User: The target is RsfS, a ribosomal silencing factor from Alphaproteobacteria. The site is a patch of beta strands bordered by loops and helices, and the binder is a helical minibinder of 64 residues.

Target sequence: MSDRILALTLTSLDQDKAEDVVSINLRGKSSMADHMVVCSGRSTRQVAAISEKLVERLKAELGVACKVEGKGQGDWVLIDTGDVVVHVFRPEVREFYQLEKMWMTPAAQA

Starting binder: SMRLRYEQQMAIDLLRVLLRRFIKKGDKEKVRRIRVALNKLENVTDEEREEIVREGERLVEELQ

Computed backbone of the complex, before any changes:
């Protein structure tokens, strides 16, 4: 199931023109998820649209109900599918925090 | 600062994901620890903000 969720997630992000998509395999390494996906939308509207379409497609095609954080803000949305956690950022917010480096590789400076 | 407030919200969001995981697993001690951290993060004063955010980030790192 997690591989199907990941595959549909990546397809959905591509269809809605999400940018700089990064997928990190966390299977066996984290209690948070099997996969973390990070991507960008060029505007708050695109961030919202990418997120909404992903949630819709996961429910329609796989029966997966997501928990969504940050949807009222528009510059960062977290979508919890269970096995896959998806972050959708505006580019400037993503670069500011470099989330995939801070949380997944916290010792990159070592 | 704006950076610190973003870091605060990020820690909150990630702790909520972890909270759902440990509730499902029935790990009552981790659930309790996460709830304490979330309460601190959601009620922090400006003076305490940096310390409480760093505590939350350390908890995310430990539990993820």
């Amino acid at each position: 199931m997690s591989d199907r969720i990941l595959a549909l997630t990546l397809t959905s992000l591509d269809q809605d023109k999400a940018e700089d998509v990064v997928s990190i395999n966390l299977r066996g390494k984290s209690s948070m998820a099997d996969h973390m996906v990070v991507c960008s939308g060029r505007s708050t509207r695109q961030v919202a649209a990418i997120s909404e379409k992903l949630v819709e497609r996961l429910k329609a095609e796989l029966g997966v109900a997501c928990k969504v954080e940050g949807k009222g803000q528009g510059d960062w949305v977290l979508i919890d599918t269970g096995d896959v956690v998806v972050h959708v950022f505006r580019p400037e917010v993503r670069e500011f925090y470099q989330l995939e480096k801070m949380w997944m590789t916290p010792a990159a400076q070592a | 600062s704006m950076r610190l407030r973003y870091e605060q919200q990020m820690a909150i969001d990630l702790l909520r994901v972890l909270l759902r995981r440990f509730i499902k697993k029935g790990d009552k001690e981790k659930v309790r620890r996460i709830r304490v951290a979330l309460n601190k993060l959601e009620n922090v004063t400006d003076e305490e903000r940096e310390e409480i955010v760093r505590e939350g980030e350390r908890l995310v790192e430990e539990l993820q």

How do they fit together?

Reply: All structures and binding effects here are computed estimates, untested by experiment. The binder lays its first helix across the site. Its M10, L14, V17 and L18 meet nonpolar target residues, including M32, W76 and L78, while its R16, R20 and R21 form salt bridges to an acidic patch, the target's E69 and D80.

User: The first round is L14E/F22Y. Binder L14 rests against the target's M32 and W103, and F22 grazes its S31. Can the pair be regarded as beneficial?

Reply: No, it is predicted to be strongly detrimental, and the binder has no reliable placement. Putting a charge among nonpolar side chains may be costly in this setting, though F22Y could contribute.

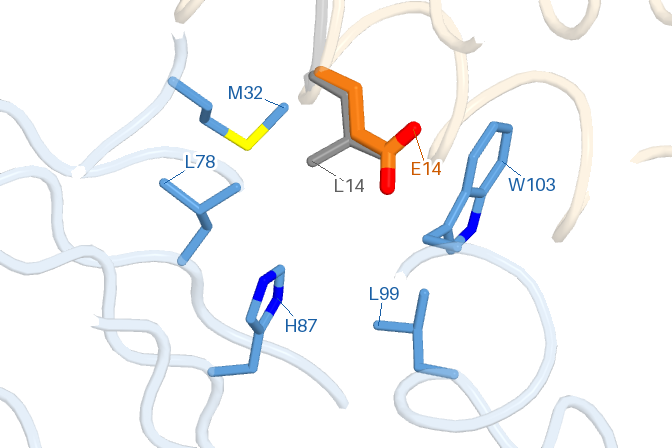
L14E is overlaid on the earlier pose, with the old side chain gray, the new one orange, and target M32, L78, H87 and W103 blue. Dashes in these pictures mark polar contacts in a single prediction; the description keeps to bonds found in a majority of the models.

User: Binder M10 touches target W76, Y97 and L99, while N39, in the second helix, has no steady partner. Would M10I/N39D compromise the hold?

Reply: Yes, a looser hold is predicted. Of those partners, I10 keeps only Y97, so the shorter, branched side chain may lack reach here. D39 stays off the interface.

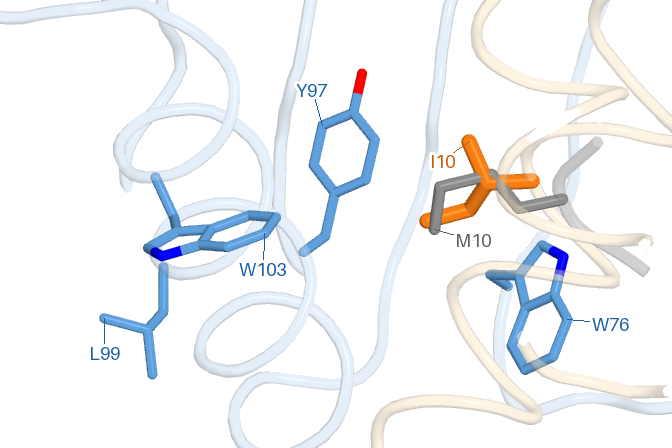
M10I is shown with target W76, Y97 and L99.

User: E7Q/L14E changes that same leucine along with E7, which touches target Y97 and shares a backbone hydrogen bond with it. Weaker or stronger?

Reply: Much weaker, by prediction, with no trustworthy pose. The glutamate shared with the first round is a suspect, but neither round isolates it.

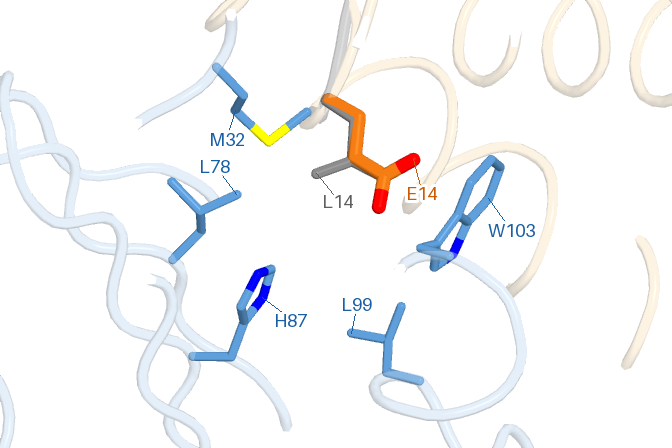
L14E is laid onto the earlier pose near target M32, H87 and W103.

User: L14E/E51A replaces the leucine again, plus E51, a third-helix residue without steady target contact. Does this variant or the starting design bind more tightly?

Reply: The starting design, by a wide predicted margin. No convincing complex emerges, so removing an acid elsewhere apparently does not offset the new one.

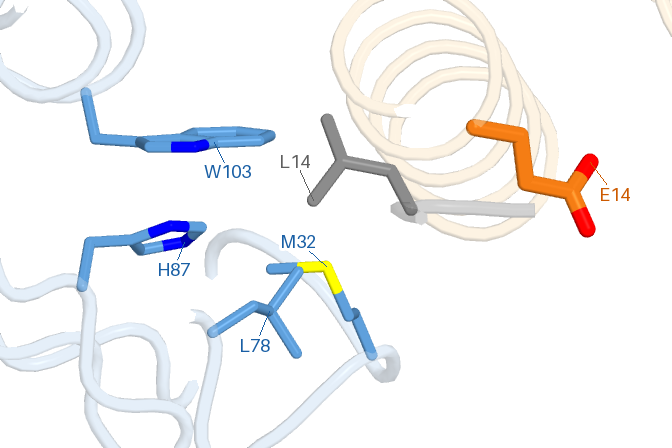
L14E appears beside target M32, L78, H87 and W103.

User: Binder Y6 hydrogen-bonds to target D75 and leans on Y97. Binder R21 pairs with D80 and bonds to the backbone of M32 and G82. Is Y6W/R21L beneficial?

Reply: No, it is expected to do great harm, and its pose is uncertain. Tryptophan lacks the tyrosine hydroxyl and leucine cannot replace arginine's polar bonds, so either loss could matter.

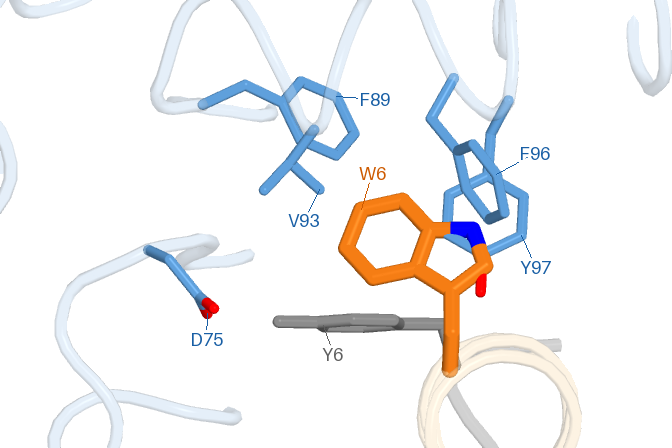
Y6W is overlaid on the earlier pose among target D75, V93, F96 and Y97.

User: Binder R16 forms a salt bridge with target E69, and K25 brushes S31. Would R16I/K25L loosen the grip?

Reply: Yes, severely in the prediction, which yields no dependable pose. Removing positive charges from a helix facing acidic residues is a plausible cause.

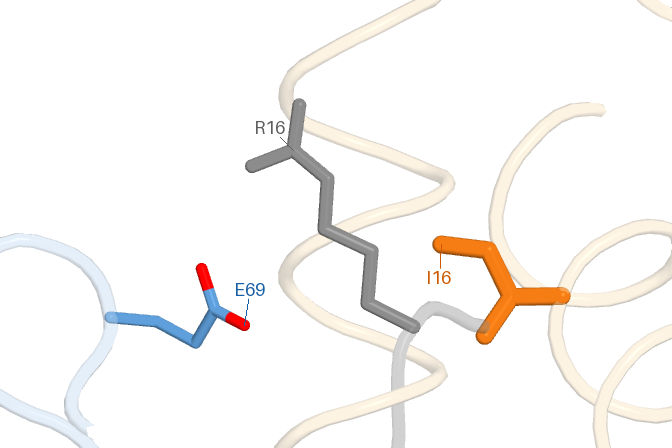
R16I is laid onto the earlier pose beside target E69.

User: M2I/V44P alters the binder's first helix and a loop, at positions with no lasting target contact. Weaker or stronger?

Reply: Weaker, as modeled. Neither new residue engages the target. Elsewhere, binder E7 and E57 gain salt bridges to target K101, although binder R54 also nears that lysine. Binder M10 and L14 lose L99 and W103 respectively, suggesting an indirect cost in packing.

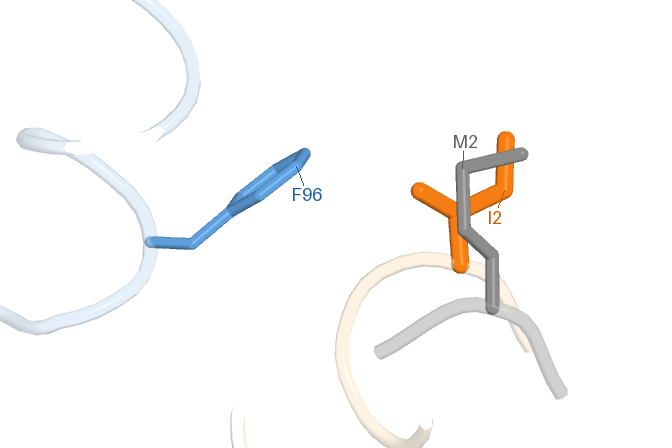
M2I is shown with target F96.

User: Binder D13 lies against the like-charged target E69, and the terminal Q64 skims W103 and the loop from K29 to M32. Which binds more tightly, D13G/Q64A or the starting design?

Reply: D13G/Q64A is predicted to, and it becomes the best design so far. G13 only grazes the target, while A64 makes backbone hydrogen bonds with its S30 and S31. Binder L14 trades W103 for L78. Relief of charge repulsion and a tethered tail may both help, and both substitutions are carried forward.

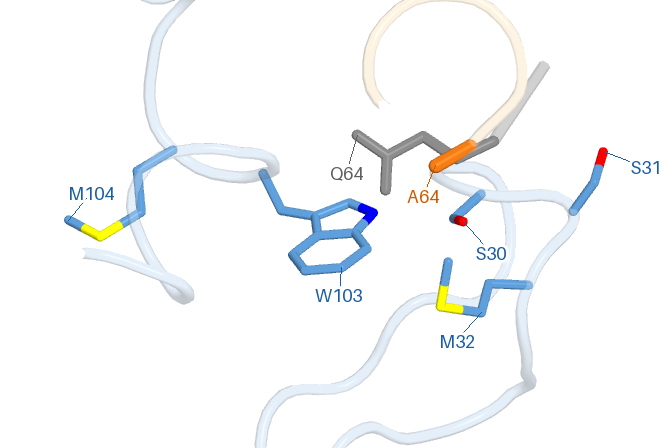
Q64A appears with target S30, S31, M32 and W103.

User: In that design, Q9 lightly touches target W76 and L18 sits on M32. Does Q9A/L18A benefit engagement?

Reply: No, the computed effect is detrimental. A9 still grazes W76, but A18 hardly reaches M32, binder L14 loses M32, and the tail's hydrogen bonds disappear. Leucine's bulk probably helps seat the binder against this target loop.

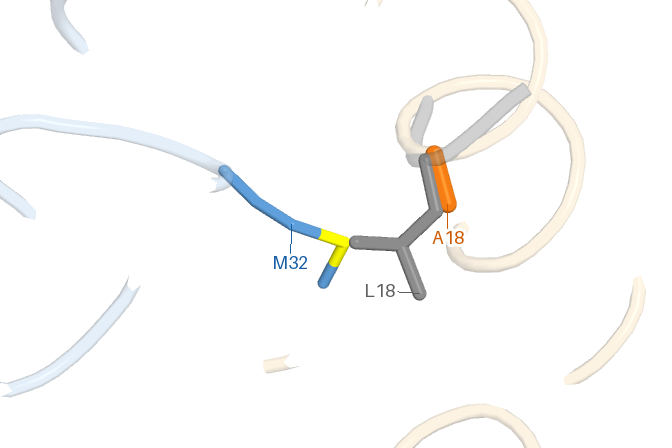
L18A is shown next to target M32.

User: Binder L14 now contacts target M32 and L78, while R20 lies along K67 and pairs with D80. Would L14M/R20T compromise the hold?

Reply: Yes, a large loss is expected. M14 keeps the leucine's partners, whereas T20 scarcely reaches K67 or D80. The missing salt bridge is the likelier cause.

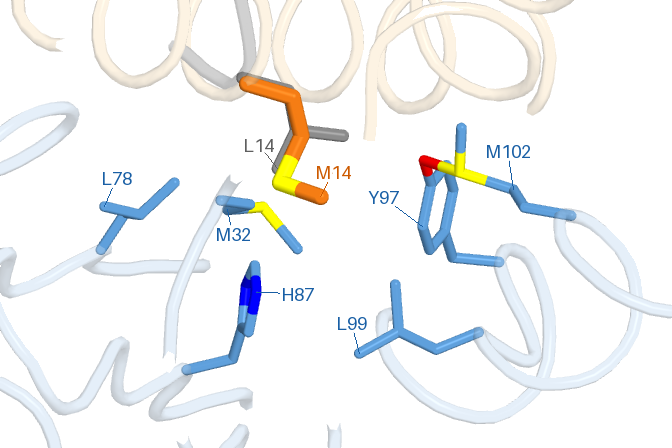
L14M is shown among target M32, L78, H87 and Y97.

User: Binder F22 has only glancing contact with target S31, as does the third-helix E57 with Y97. Weaker or stronger with F22Y/E57P?

Reply: Far weaker, the prediction says. Y22 gains a hydrogen bond to S31, but P57 has no steady contact and binder L14 loses L78. Proline may distort the third helix enough to mask any benefit from tyrosine.

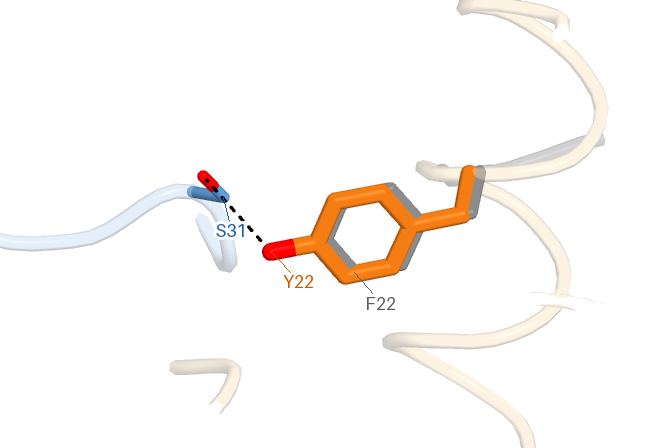
F22Y appears beside target S31.

User: Q9V/L14W replaces the glutamine near target W76 and the leucine on M32 and L78. Which binds more tightly, this or the best design so far?

Reply: The best design so far, by a large computed margin. The variant cannot be placed reliably, perhaps because tryptophan is too bulky for the center of the interface.

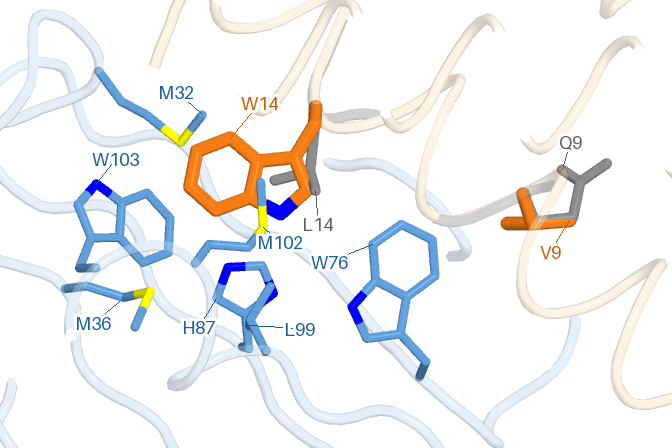
Q9V/L14W is overlaid on the earlier pose with target M32, W76, H87 and W103.

User: Binder G13 sits just within reach of target E69, W76 and L78, and R20 bridges to D80. Can G13Q/R20N be considered helpful?

Reply: No, it is predicted to be very harmful, leaving no credible pose. Glutamine may crowd the space glycine leaves, and asparagine cannot supply the salt bridge.

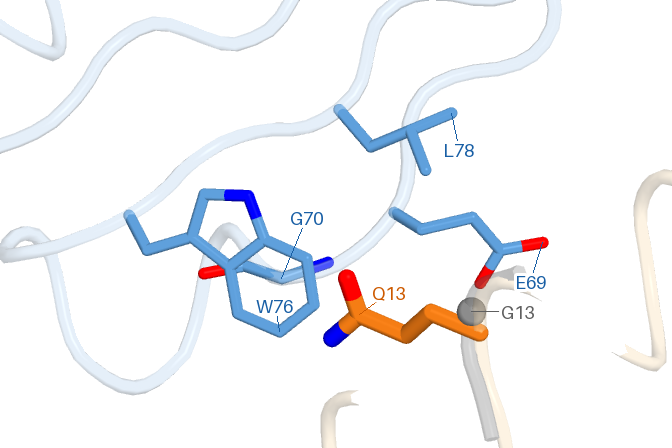
G13Q is shown with target E69, W76 and L78.

User: Binder M10 now nestles against target W76, F89 and Y97, and L63 brushes S31. Would M10L/L63Q weaken the hold?

Reply: Yes, greatly, as modeled. L10 exchanges F89 for L99, and Q63 gains a backbone hydrogen bond with S31. However, binder A64 loses its loop bonds and L14 loses L78, so disturbance at either end could be responsible.

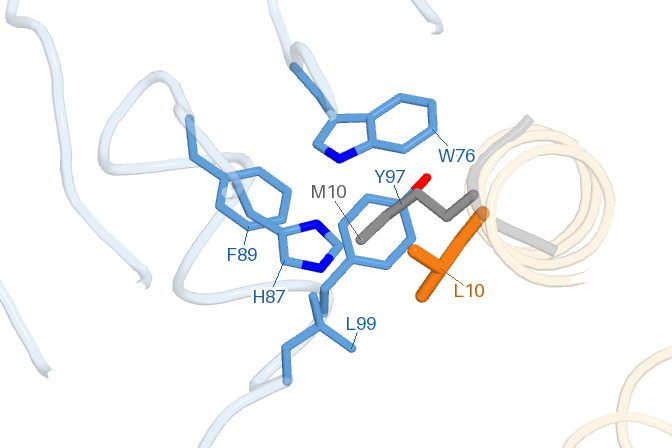
M10L appears among target W76, F89, Y97 and L99.

User: Binder R3 rests on target F96 and bonds to its backbone, while A64 bonds to S30 and S31. Is R3K/A64L weaker or stronger?

Reply: Weaker is the prediction. K3 still touches F96 but lacks the hydrogen bond. L64 keeps S30 and reaches target M32, M102 and W103, yet loses the S31 bond. The added nonpolar contact apparently does not repay those losses.

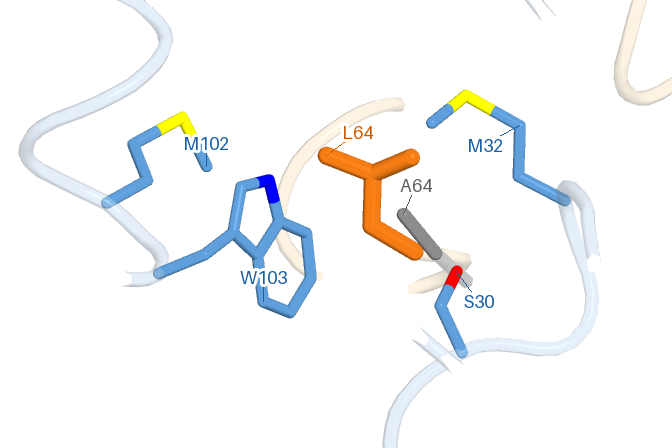
A64L is shown with target S30, M32, M102 and W103.

User: Binder E7 lies against target Y97, and L18 against M32. Which holds more tightly, E7L/L18A or the best design so far?

Reply: The best design so far is expected to hold much more tightly. L7 has no steady contact, and although A18 still meets M32, the tail's hydrogen bonds vanish. Both L18A variants lose these, hinting that the leucine supports the tail's position.

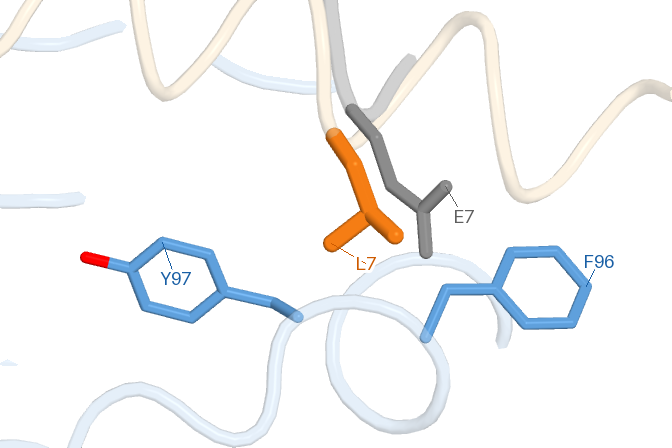
E7L appears near target F96 and Y97.

User: L14F/A64P changes the leucine on target M32 and L78 and the alanine bonded to S30 and S31. Is that beneficial?

Reply: No, predicted binding falls sharply, and the pose is unresolved. Phenylalanine may fit poorly, and proline lacks the backbone NH that could donate a bond to the target loop.

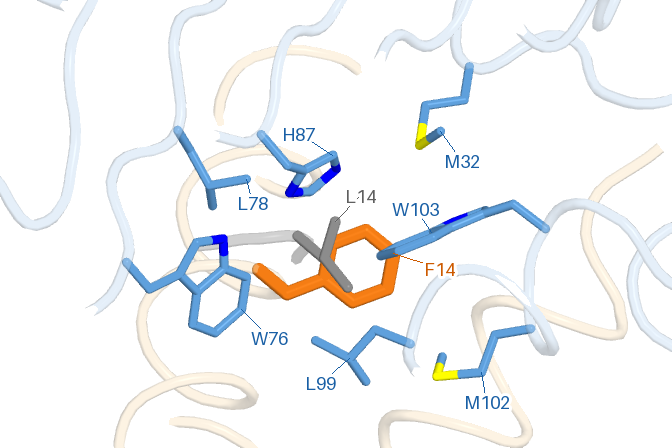
L14F is shown among target M32, L78, H87 and W103.

User: M10I/L14E replaces the methionine on target W76, F89 and Y97 and the leucine on M32 and L78. Would it compromise the hold?

Reply: Unlikely; the hold is predicted to tighten, making this the best design so far. I10 keeps those aromatic partners. E14 touches M32 and hydrogen-bonds to target H87 and Y97, which may compensate for burying its charge.

Both substitutions appeared in losing variants of the starting design. Perhaps removing the neighboring D13 eases repulsion or lets the helix settle differently, or I10 and E14 suit each other. These rounds cannot separate the explanations.

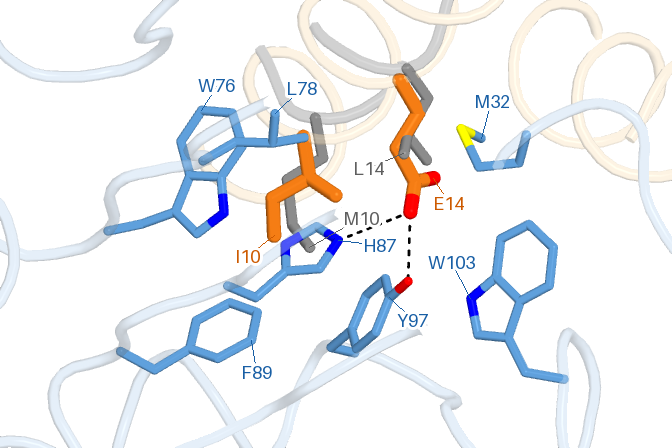
M10I/L14E is shown with target M32, W76, H87, F89 and Y97.

User: E14Y/R21H replaces that hydrogen-bonded glutamate and the arginine that holds target D80 and the backbone of M32 and G82. Weaker or stronger?

Reply: Much weaker, by prediction. Y14 bonds to H87 but not Y97, H21 turns to S31 and M32, and binder V17 loses M32. Giving up the D80 salt bridge and the Y97 bond probably outweighs the new contacts.

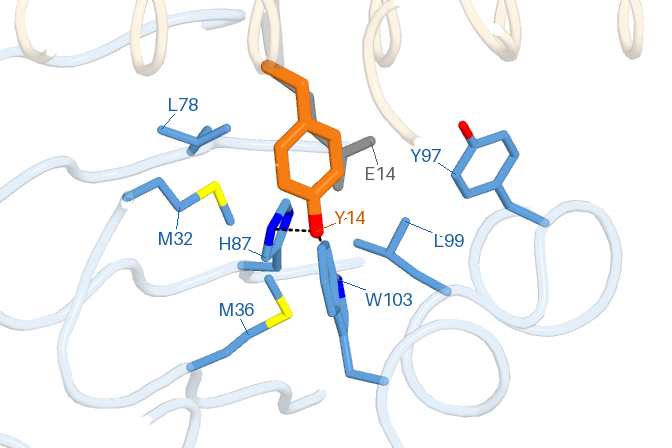
E14Y appears among target M32, M36, H87, Y97 and L99.

User: Which design is best overall, and what does this target want?

Reply: The best carries M10I/D13G/L14E/Q64A and is predicted to bind far better than the start.

Final binder: SMRLRYEQQIAIGELRVLLRRFIKKGDKEKVRRIRVALNKLENVTDEEREEIVREGERLVEELA

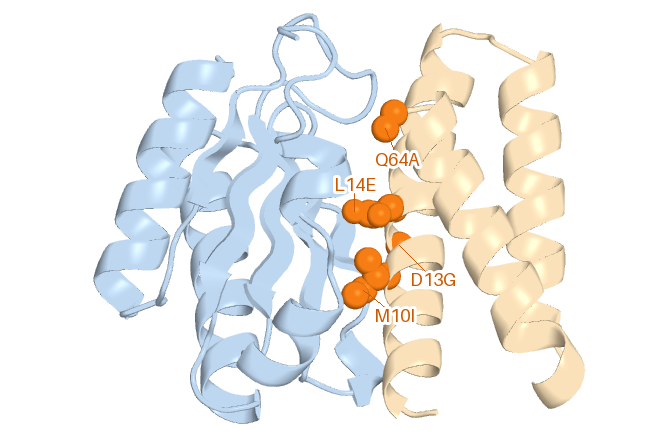
The whole final complex shows the target in pale blue and the binder in pale orange, with side chains changed from the start as orange spheres.

The predictions favor an interface carried mainly by the first helix. At one end, binder R3 and Y6 meet target F96, with Y6 also bonding to D75, and a nonpolar residue at position 10 fits against W76, F89 and Y97. In the middle, they favor glycine at 13 and a glutamate at 14 that reaches target H87 and Y97, although that glutamate succeeds only alongside I10, G13 and A64.

Farther along, nonpolar V17 and L18 cover target M32, and arginines at 16, 20 and 21 answer the charges of E69 and D80. A small terminal residue lets the backbone engage target S30 and S31.

The predictions disfavor removing those arginines, placing aromatic rings at 14, trimming L18 or introducing the prolines tried here. Because the substitutions come in pairs, each of these preferences is an inference, and one that can change with the neighboring residues.